# Fitting a nanobody to a lasso peptide chaperone

A tyrosine sits on a strand of the target, followed directly by a tryptophan and a methionine. Nearby helices add nonpolar and charged side chains to this greasy stretch. The protein is a PqqD family chaperone of lasso peptide biosynthesis from Streptomyces, and the binder is a nanobody.

Target sequence: MSYSLAPHVAAAETDDGMVLLHETTGRYWMLNTTGAAVVRSLRQGKEVAEIVDELSARFSLDITRVTADVDALLKRLTEAGLVTR

Starting nanobody: QLQLQESGPGLVKPSETLSLTCTVSGGSVISDFKSNGWIRQPPGKGLEWIGHIFSSGQTSYNPSLENRVTISVDTSKNQFSLKLSSVTAADTAVYYCARHLRVNPLYIEFEVRGQGTLVTVSS

Co-folded model of the target and the binder:
Amino acid sequence: MSYSLAPHVAAAETDDGMVLLHETTGRYWMLNTTGAAVVRSLRQGKEVAEIVDELSARFSLDITRVTADVDALLKRLTEAGLVTR
Amino acid sequence: QLQLQESGPGLVKPSETLSLTCTVSGGSVISDFKSNGWIRQPPGKGLEWIGHIFSSGQTSYNPSLENRVTISVDTSKNQFSLKLSSVTAADTAVYYCARHLRVNPLYIEFEVRGQGTLVTVSS
């Protein structure tokens, strides 16, 4: 099951990450390098398991911790209406 | 409703301390927030998180700035502040105060942000 950005969500790249803006509510998120990589991979249509594997390898991160952090990010973005699955 | 407004000098000399205040209206600086913080945007660049302060008084700062940054709260004036010491031209930016809803290892979620104030570091 993959996720996608919801309508009315703008994504802007920054030097060290990404900003997501919910255009209706005006709320926004600053994502760091790792968080931005998650969102970029979702926009490319990658599955969550694939994203976790790539992030763990790319950033030399513990896969159990990466899984927990990615799951928490996606849960919050879904609750805030920024992504859909 | 909850509003945040930055104030402070728009011009600071190199090596001096940049000092800004954020006034909170429509709510309490401590009773309604988990944390308050500062971000900045240098000309032509992306947003950079500076740091935040929790209602407990505990602070967390961007590691690249942490030895020069102090964030504090004045509950009697319903304000919080930023001091950034030993400034250089690289510290020229629009500075925003903000209320954070959530802070996570991957992201910072903002509820509300001030309109921003330009601070120029110049002789």

Numbering runs sequentially along each chain and follows no antibody scheme. In the starting design, the binder's CDR3 loop lies along that tyrosine's strand, making backbone hydrogen bonds with target Y28, M30 and N32.

Every structure and outcome here comes from prediction, with nothing measured. The variants form a ranked series, each made from the running best and compared with it.

## Trial 1: S31T

Binder S31, in CDR1, has no lasting contact with the target. Threonine adds just a methyl group to it.

The mutation is computed to be unfavorable and is dropped. The variant cannot be placed reliably on the target, and the contacts do not explain why.

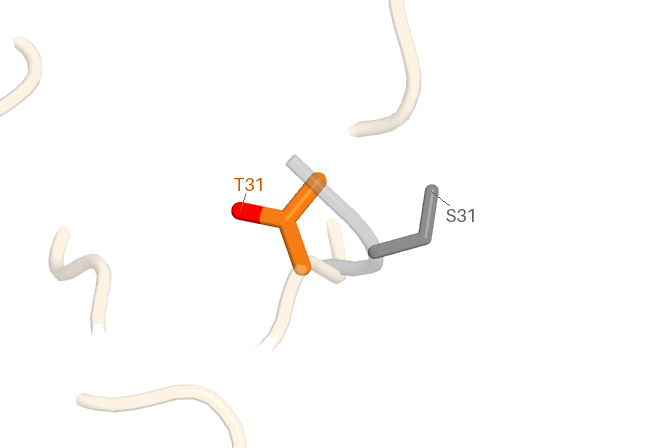
S31T laid onto the earlier pose, with the old side chain gray and the new one orange; target residues, blue in close-ups, are too distant to appear here. Only one of the repeated predictions is pictured each time, with dashes for its possible hydrogen bonds; a bond that most other predictions lack is treated as absent in the text.

## Trial 2: F110W

In CDR3, F110 pairs its backbone with target Y28 and rests against Y28 and M30. Tryptophan keeps the position aromatic but enlarges it.

This swap is computed to be unfavorable, so the start remains the running best. No dependable binding pose emerges, perhaps because the double ring fits poorly beside the strand.

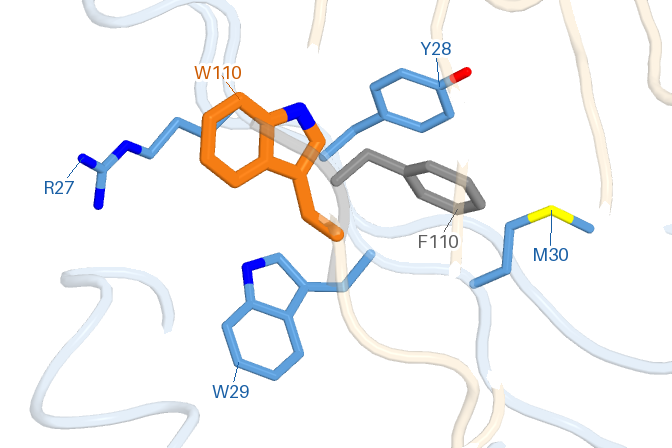
F110W beside target R27, Y28, W29 and M30.

## Trial 3: L106Y

Tyrosine replaces CDR3 residue L106, which shares a backbone hydrogen bond with target N32 and nestles among the helix residues T34, G35, D69 and L73.

The computed result is unfavorable, and leucine stays. The variant's placement is uncertain, but a hollow that suits leucine may be too tight for a long, rigid ring with a polar tip.

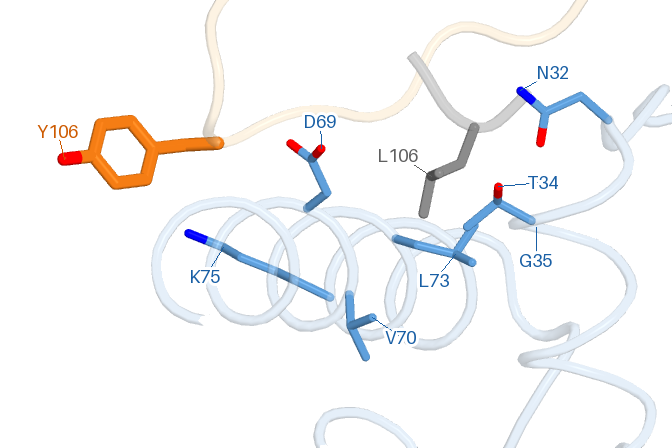
L106Y laid onto the earlier pose, near target N32, T34, G35, D69 and L73.

## Trial 4: I108T and E109P

Two CDR3 neighbors change together. I108 pairs its backbone with target M30, while E109 leans on target W29 and forms a salt bridge with R76.

Together the mutations are computed to be unfavorable, and neither is kept. There is no trustworthy pose to inspect. Proline removes a negative charge and tends to disrupt strand pairing, but its effect cannot be separated from threonine's.

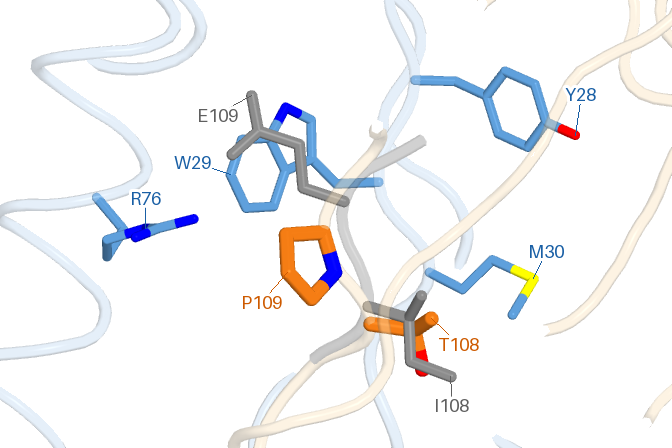
I108T and E109P with target Y28, W29, M30 and R76.

## Trial 5: Y107F

The ring of CDR3 residue Y107 touches both the target's strand, at W29 and L31, and a helix, at L73 and R76. Phenylalanine removes only its hydroxyl.

That removal is computed to be unfavorable, so tyrosine is retained. The variant finds no convincing position on the target. The hydroxyl may suit the polar surroundings of target R76, though no specific hydrogen bond supports this.

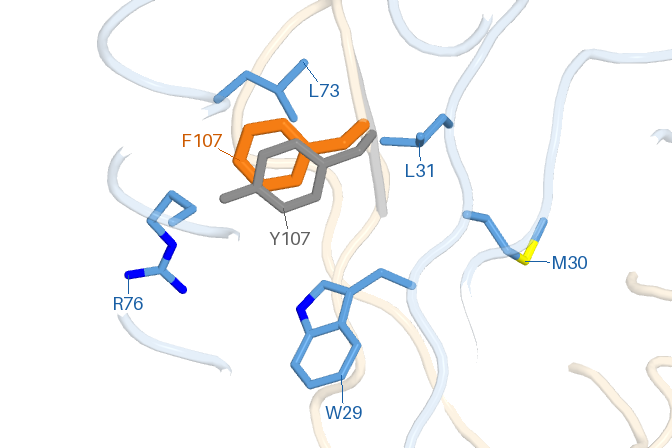
Y107F among target W29, L31, L73 and R76.

## Trial 6: R102W and L106S

CDR3 residue R102 lies against target R76, putting like charges close together, and tryptophan makes it neutral. Meanwhile binder L106, tucked against target T34, G35, D69 and L73, becomes a small polar serine.

Computed to be unfavorable, the pair is set aside. With the pose unresolved, one guess is that losing leucine's packing outweighs any relief from charge repulsion.

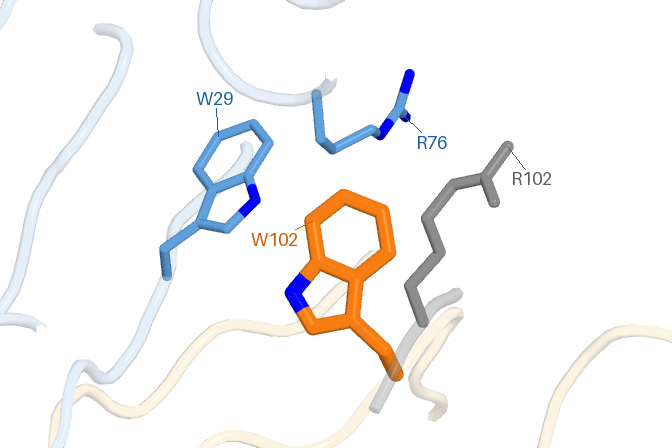
R102W laid onto the earlier pose, next to target W29 and R76.

## Trial 7: E109W

Binder E109 now changes alone. A large neutral ring replaces the acid that touches target W29 and pairs with R76.

Tryptophan is computed to be unfavorable here, and the running best is unchanged. No reliable complex is predicted. The likely cost is the salt bridge, which proline at this position could not make either.

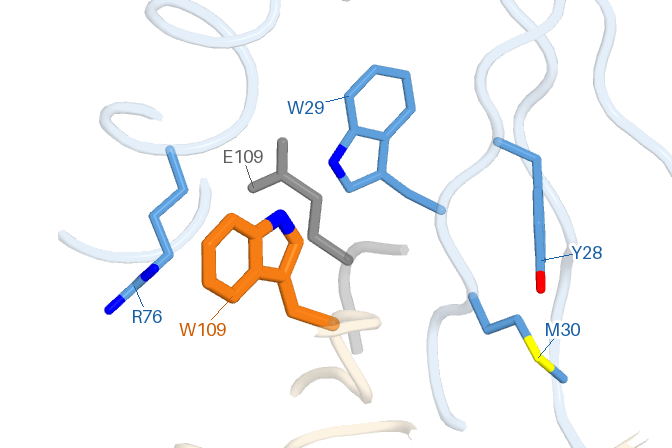
E109W with target Y28, W29, M30 and R76.

## Trial 8: L106G and F110S

Both mutations shrink CDR3 side chains. L106 sits against the target's helices, and F110 against target Y28 and M30.

The combination is computed to be unfavorable and is discarded. The nanobody has no well-defined pose, plausibly because so much nonpolar surface is gone, although either mutation could be responsible.

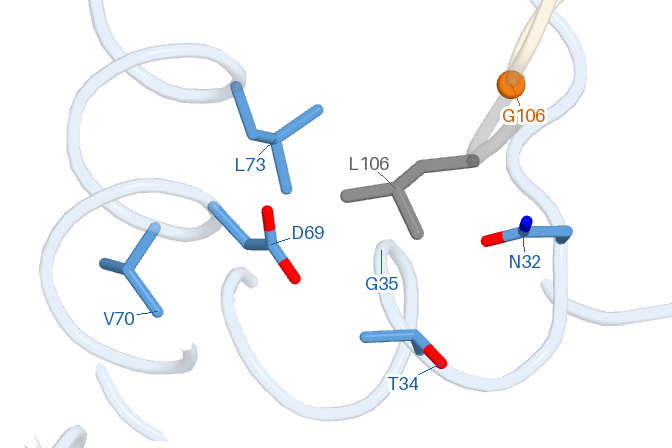
L106G facing target N32, T34, G35, D69, V70 and L73.

## Trial 9: I108Y

In CDR3, I108 meets the target only through its backbone hydrogen bond with M30. Tyrosine exchanges its branched side chain for a longer aromatic one.

This mutation is computed to be strongly favorable, and the variant becomes the running best. Y108 keeps the backbone bond and also lies against target M30, a pairing that probably helps because methionine packs well on aromatic rings.

The interface shifts elsewhere too. Binder H52 now touches and hydrogen-bonds to target Y28, and binder H100 bonds to that residue's backbone. Binder R102 loses its like-charge contact with target R76, while binder F110 gives up its backbone bond to Y28. The gain may reflect this whole rearrangement.

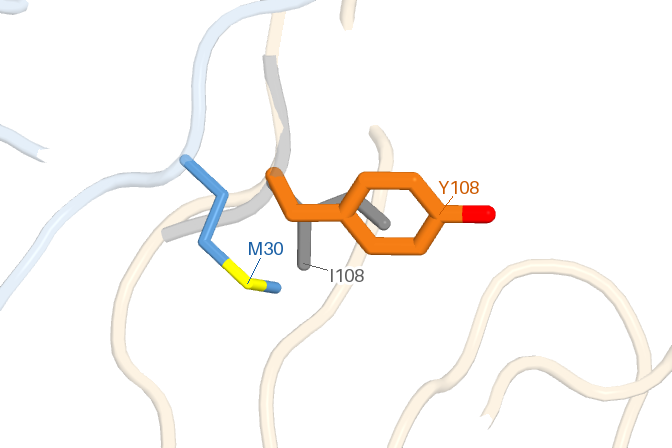
I108Y next to target M30.

## Trial 10: Q58R and F110N

With Y108 in place, binder F110 rests on target R27 and W29, and Q58 in CDR2 makes no consistent contact. They become asparagine and arginine, respectively.

The pair is computed to be favorable, and both join the running best. R58 forms a salt bridge with D16 in a target loop. N110 touches target R27 and hydrogen-bonds to the backbone of Y28, and binder I39 gains contact with target G26. Either new polar link could explain the improvement, so neither mutation gets sole credit.

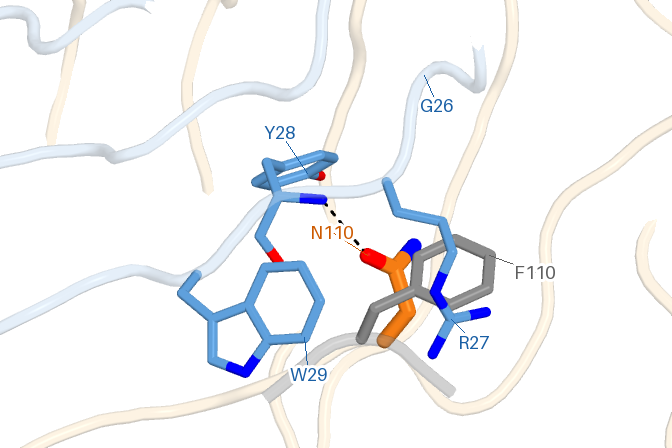
F110N alongside target G26, R27, Y28 and W29.

## Trial 11: S60N

S60, in CDR2, hydrogen-bonds to target D16. Asparagine is also polar but takes more room.

The change is computed to be unfavorable, so serine stays. N60 keeps the bond and adds contact with target T14. However, binder W49 loses its contact with target M30, and binder H52 lets go of target Y28. The larger residue may nudge this face of the nanobody away from the strand.

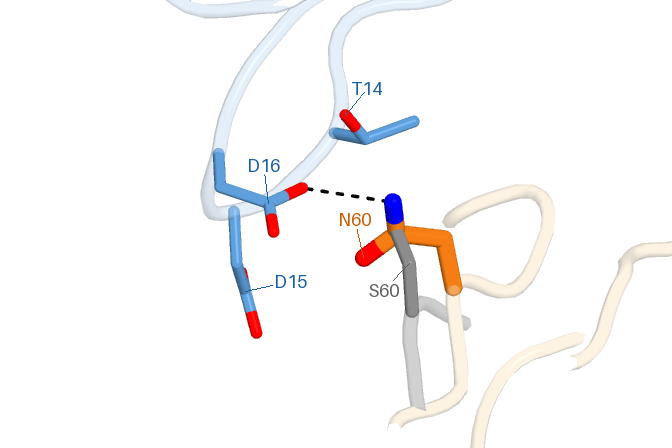
S60N near target T14, D15 and D16.

## Trial 12: H52M

CDR2 residue H52 hydrogen-bonds to target Y28 and presses against both Y28 and M30. Methionine substitutes a flexible nonpolar chain for its ring.

The computed effect is strongly unfavorable, and histidine is kept. M52 touches only M30. Binder H100 switches its hydrogen bond from the backbone of target Y28 to the side chain, while binder I39 and F54 lose target G26 and M30, respectively. Histidine probably fits because it offers packing and a hydrogen bond in one compact ring.

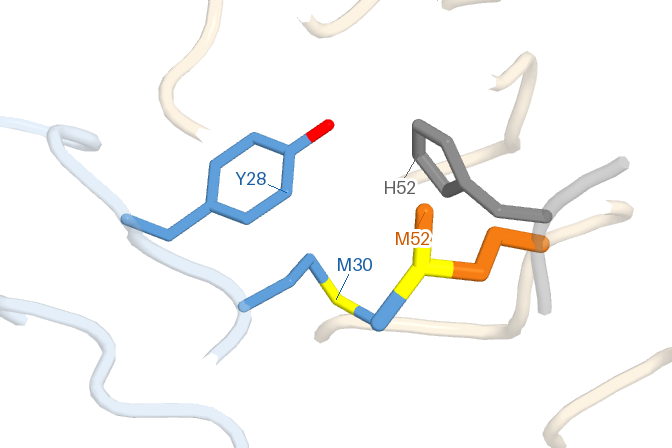
H52M with target Y28 and M30.

## Trial 13: Y107E

Binder Y107 still spans target W29, L31, L73 and R76. Glutamate puts a negative charge in place of its ring.

This substitution is computed to be strongly unfavorable and is not carried forward. E107 reaches W29, L73 and R76, but misses L31 and forms no salt bridge. Binder N104 and N110 lose their hydrogen bonds to the target backbone, and binder W49 loses target M30. Despite the nearby arginine, this largely nonpolar spot seems to prefer tyrosine's broad ring to a charge.

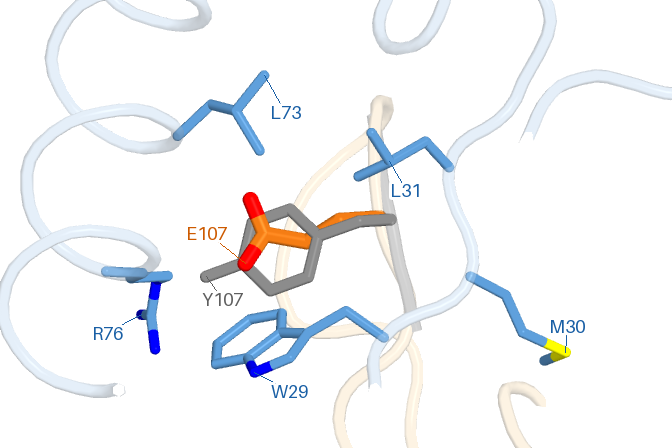
Y107E among target W29, L31, L73 and R76.

## Trial 14: N110W

Binder N110 touches target R27 and bonds to the backbone of Y28. Tryptophan is tried at this position again, now alongside R58 and Y108.

It is computed to be unfavorable, leaving asparagine in the running best. W110 spreads over target G26, R27 and Y28 but lacks the hydrogen bond, and binder I39 and W49 lose target G26 and M30, respectively. As trial 2 also suggests, extra bulk here may disturb the surrounding fit.

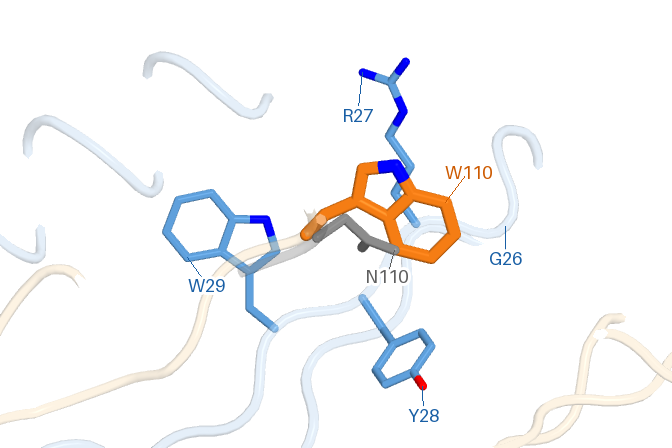
N110W beside target G26, R27, Y28 and W29.

## Trial 15: H100G and N104S

In CDR3, H100 lies against target Y28 and M30 and hydrogen-bonds to the Y28 backbone. N104 bonds to the backbone of target D69. Both become smaller.

The double mutation is computed to be strongly unfavorable, so the running best stands. G100 has only a bond from its own backbone to Y28, and S104 makes no lasting contact. New links appear, including binder L47 to target E23 and binder E109 to target R27, but framework packing on target G26 and Y28 is lost. The nanobody seems to settle differently, and the blame cannot be divided between the mutations.

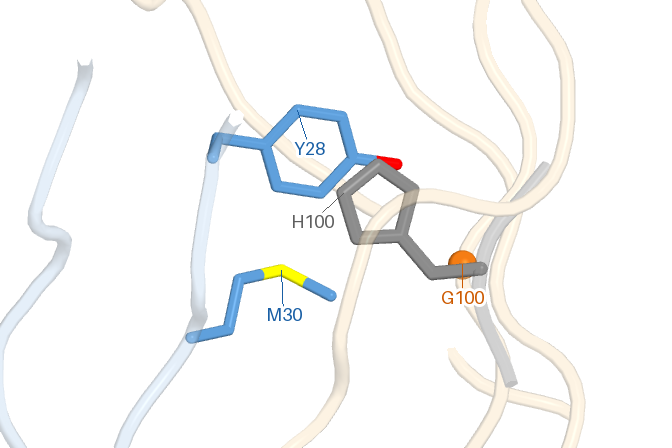
H100G with target Y28 and M30.

## Trial 16: P105R

CDR3 residue P105 rests on target D69, and its backbone hydrogen-bonds to target N32. Arginine is longer, more flexible and positively charged.

The mutation is computed to be favorable and enters the running best. R105 keeps the N32 bond and forms a salt bridge with D69, which apparently outweighs lying against the like-charged target R65. Binder N104 also gains packing on D69. In the framework, R113 moves its hydrogen bond from the backbone of target T25 to that of G26, and I39 loses contact with G26.

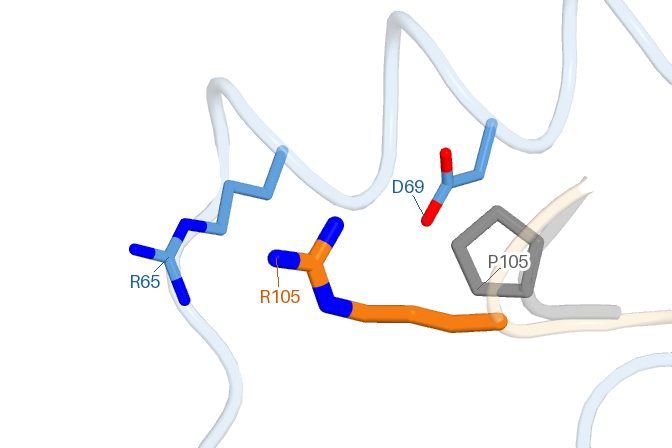
P105R with target R65 and D69.

## What this target wants from a binder

The best design overall carries Q58R, P105R, I108Y and F110N. It is computed to be far more favorable than the start, and its interface is predicted with confidence.

Final nanobody: QLQLQESGPGLVKPSETLSLTCTVSGGSVISDFKSNGWIRQPPGKGLEWIGHIFSSGRTSYNPSLENRVTISVDTSKNQFSLKLSSVTAADTAVYYCARHLRVNRLYYENEVRGQGTLVTVSS

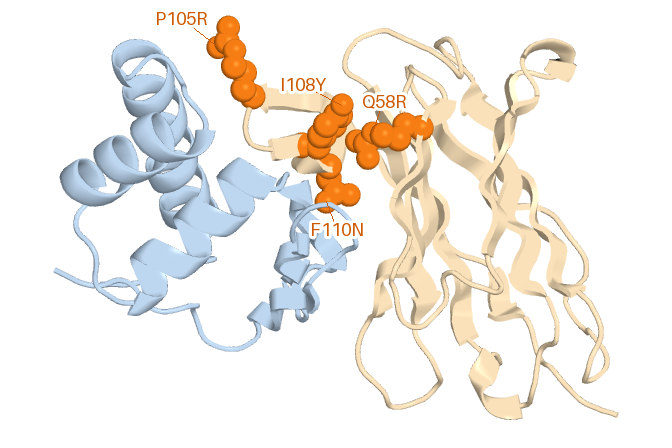
The final complex, with the target pale blue, the binder pale orange and the side chains that differ from the start as orange spheres.

The predictions favor a CDR3 that pairs its backbone with target M30 and N32 while rings gather around target Y28 and M30. Tyrosine at binder position 108 covers the methionine, and histidine at 52 supplies both packing and a hydrogen bond to Y28. Binder H100 and N110 bond to the Y28 backbone, although H100 is never varied alone.

Toward the target's helices, the preferred binder residues are leucine at 106 and tyrosine, hydroxyl included, at 107. Around this core, the models favor complementary charges, with binder R105 facing target D69 and binder E109 facing target R76. Target D16 is met by a small serine at binder position 60 and an arginine at 58, whose separate contribution is untested.

The predictions argue against tryptophan at binder positions 109 or 110, an acid at 107, and trading L106 for something much larger or, on the evidence of paired mutations, much smaller. They also warn against picking up a contact at the edge of the site at the cost of the packing around target Y28 and M30.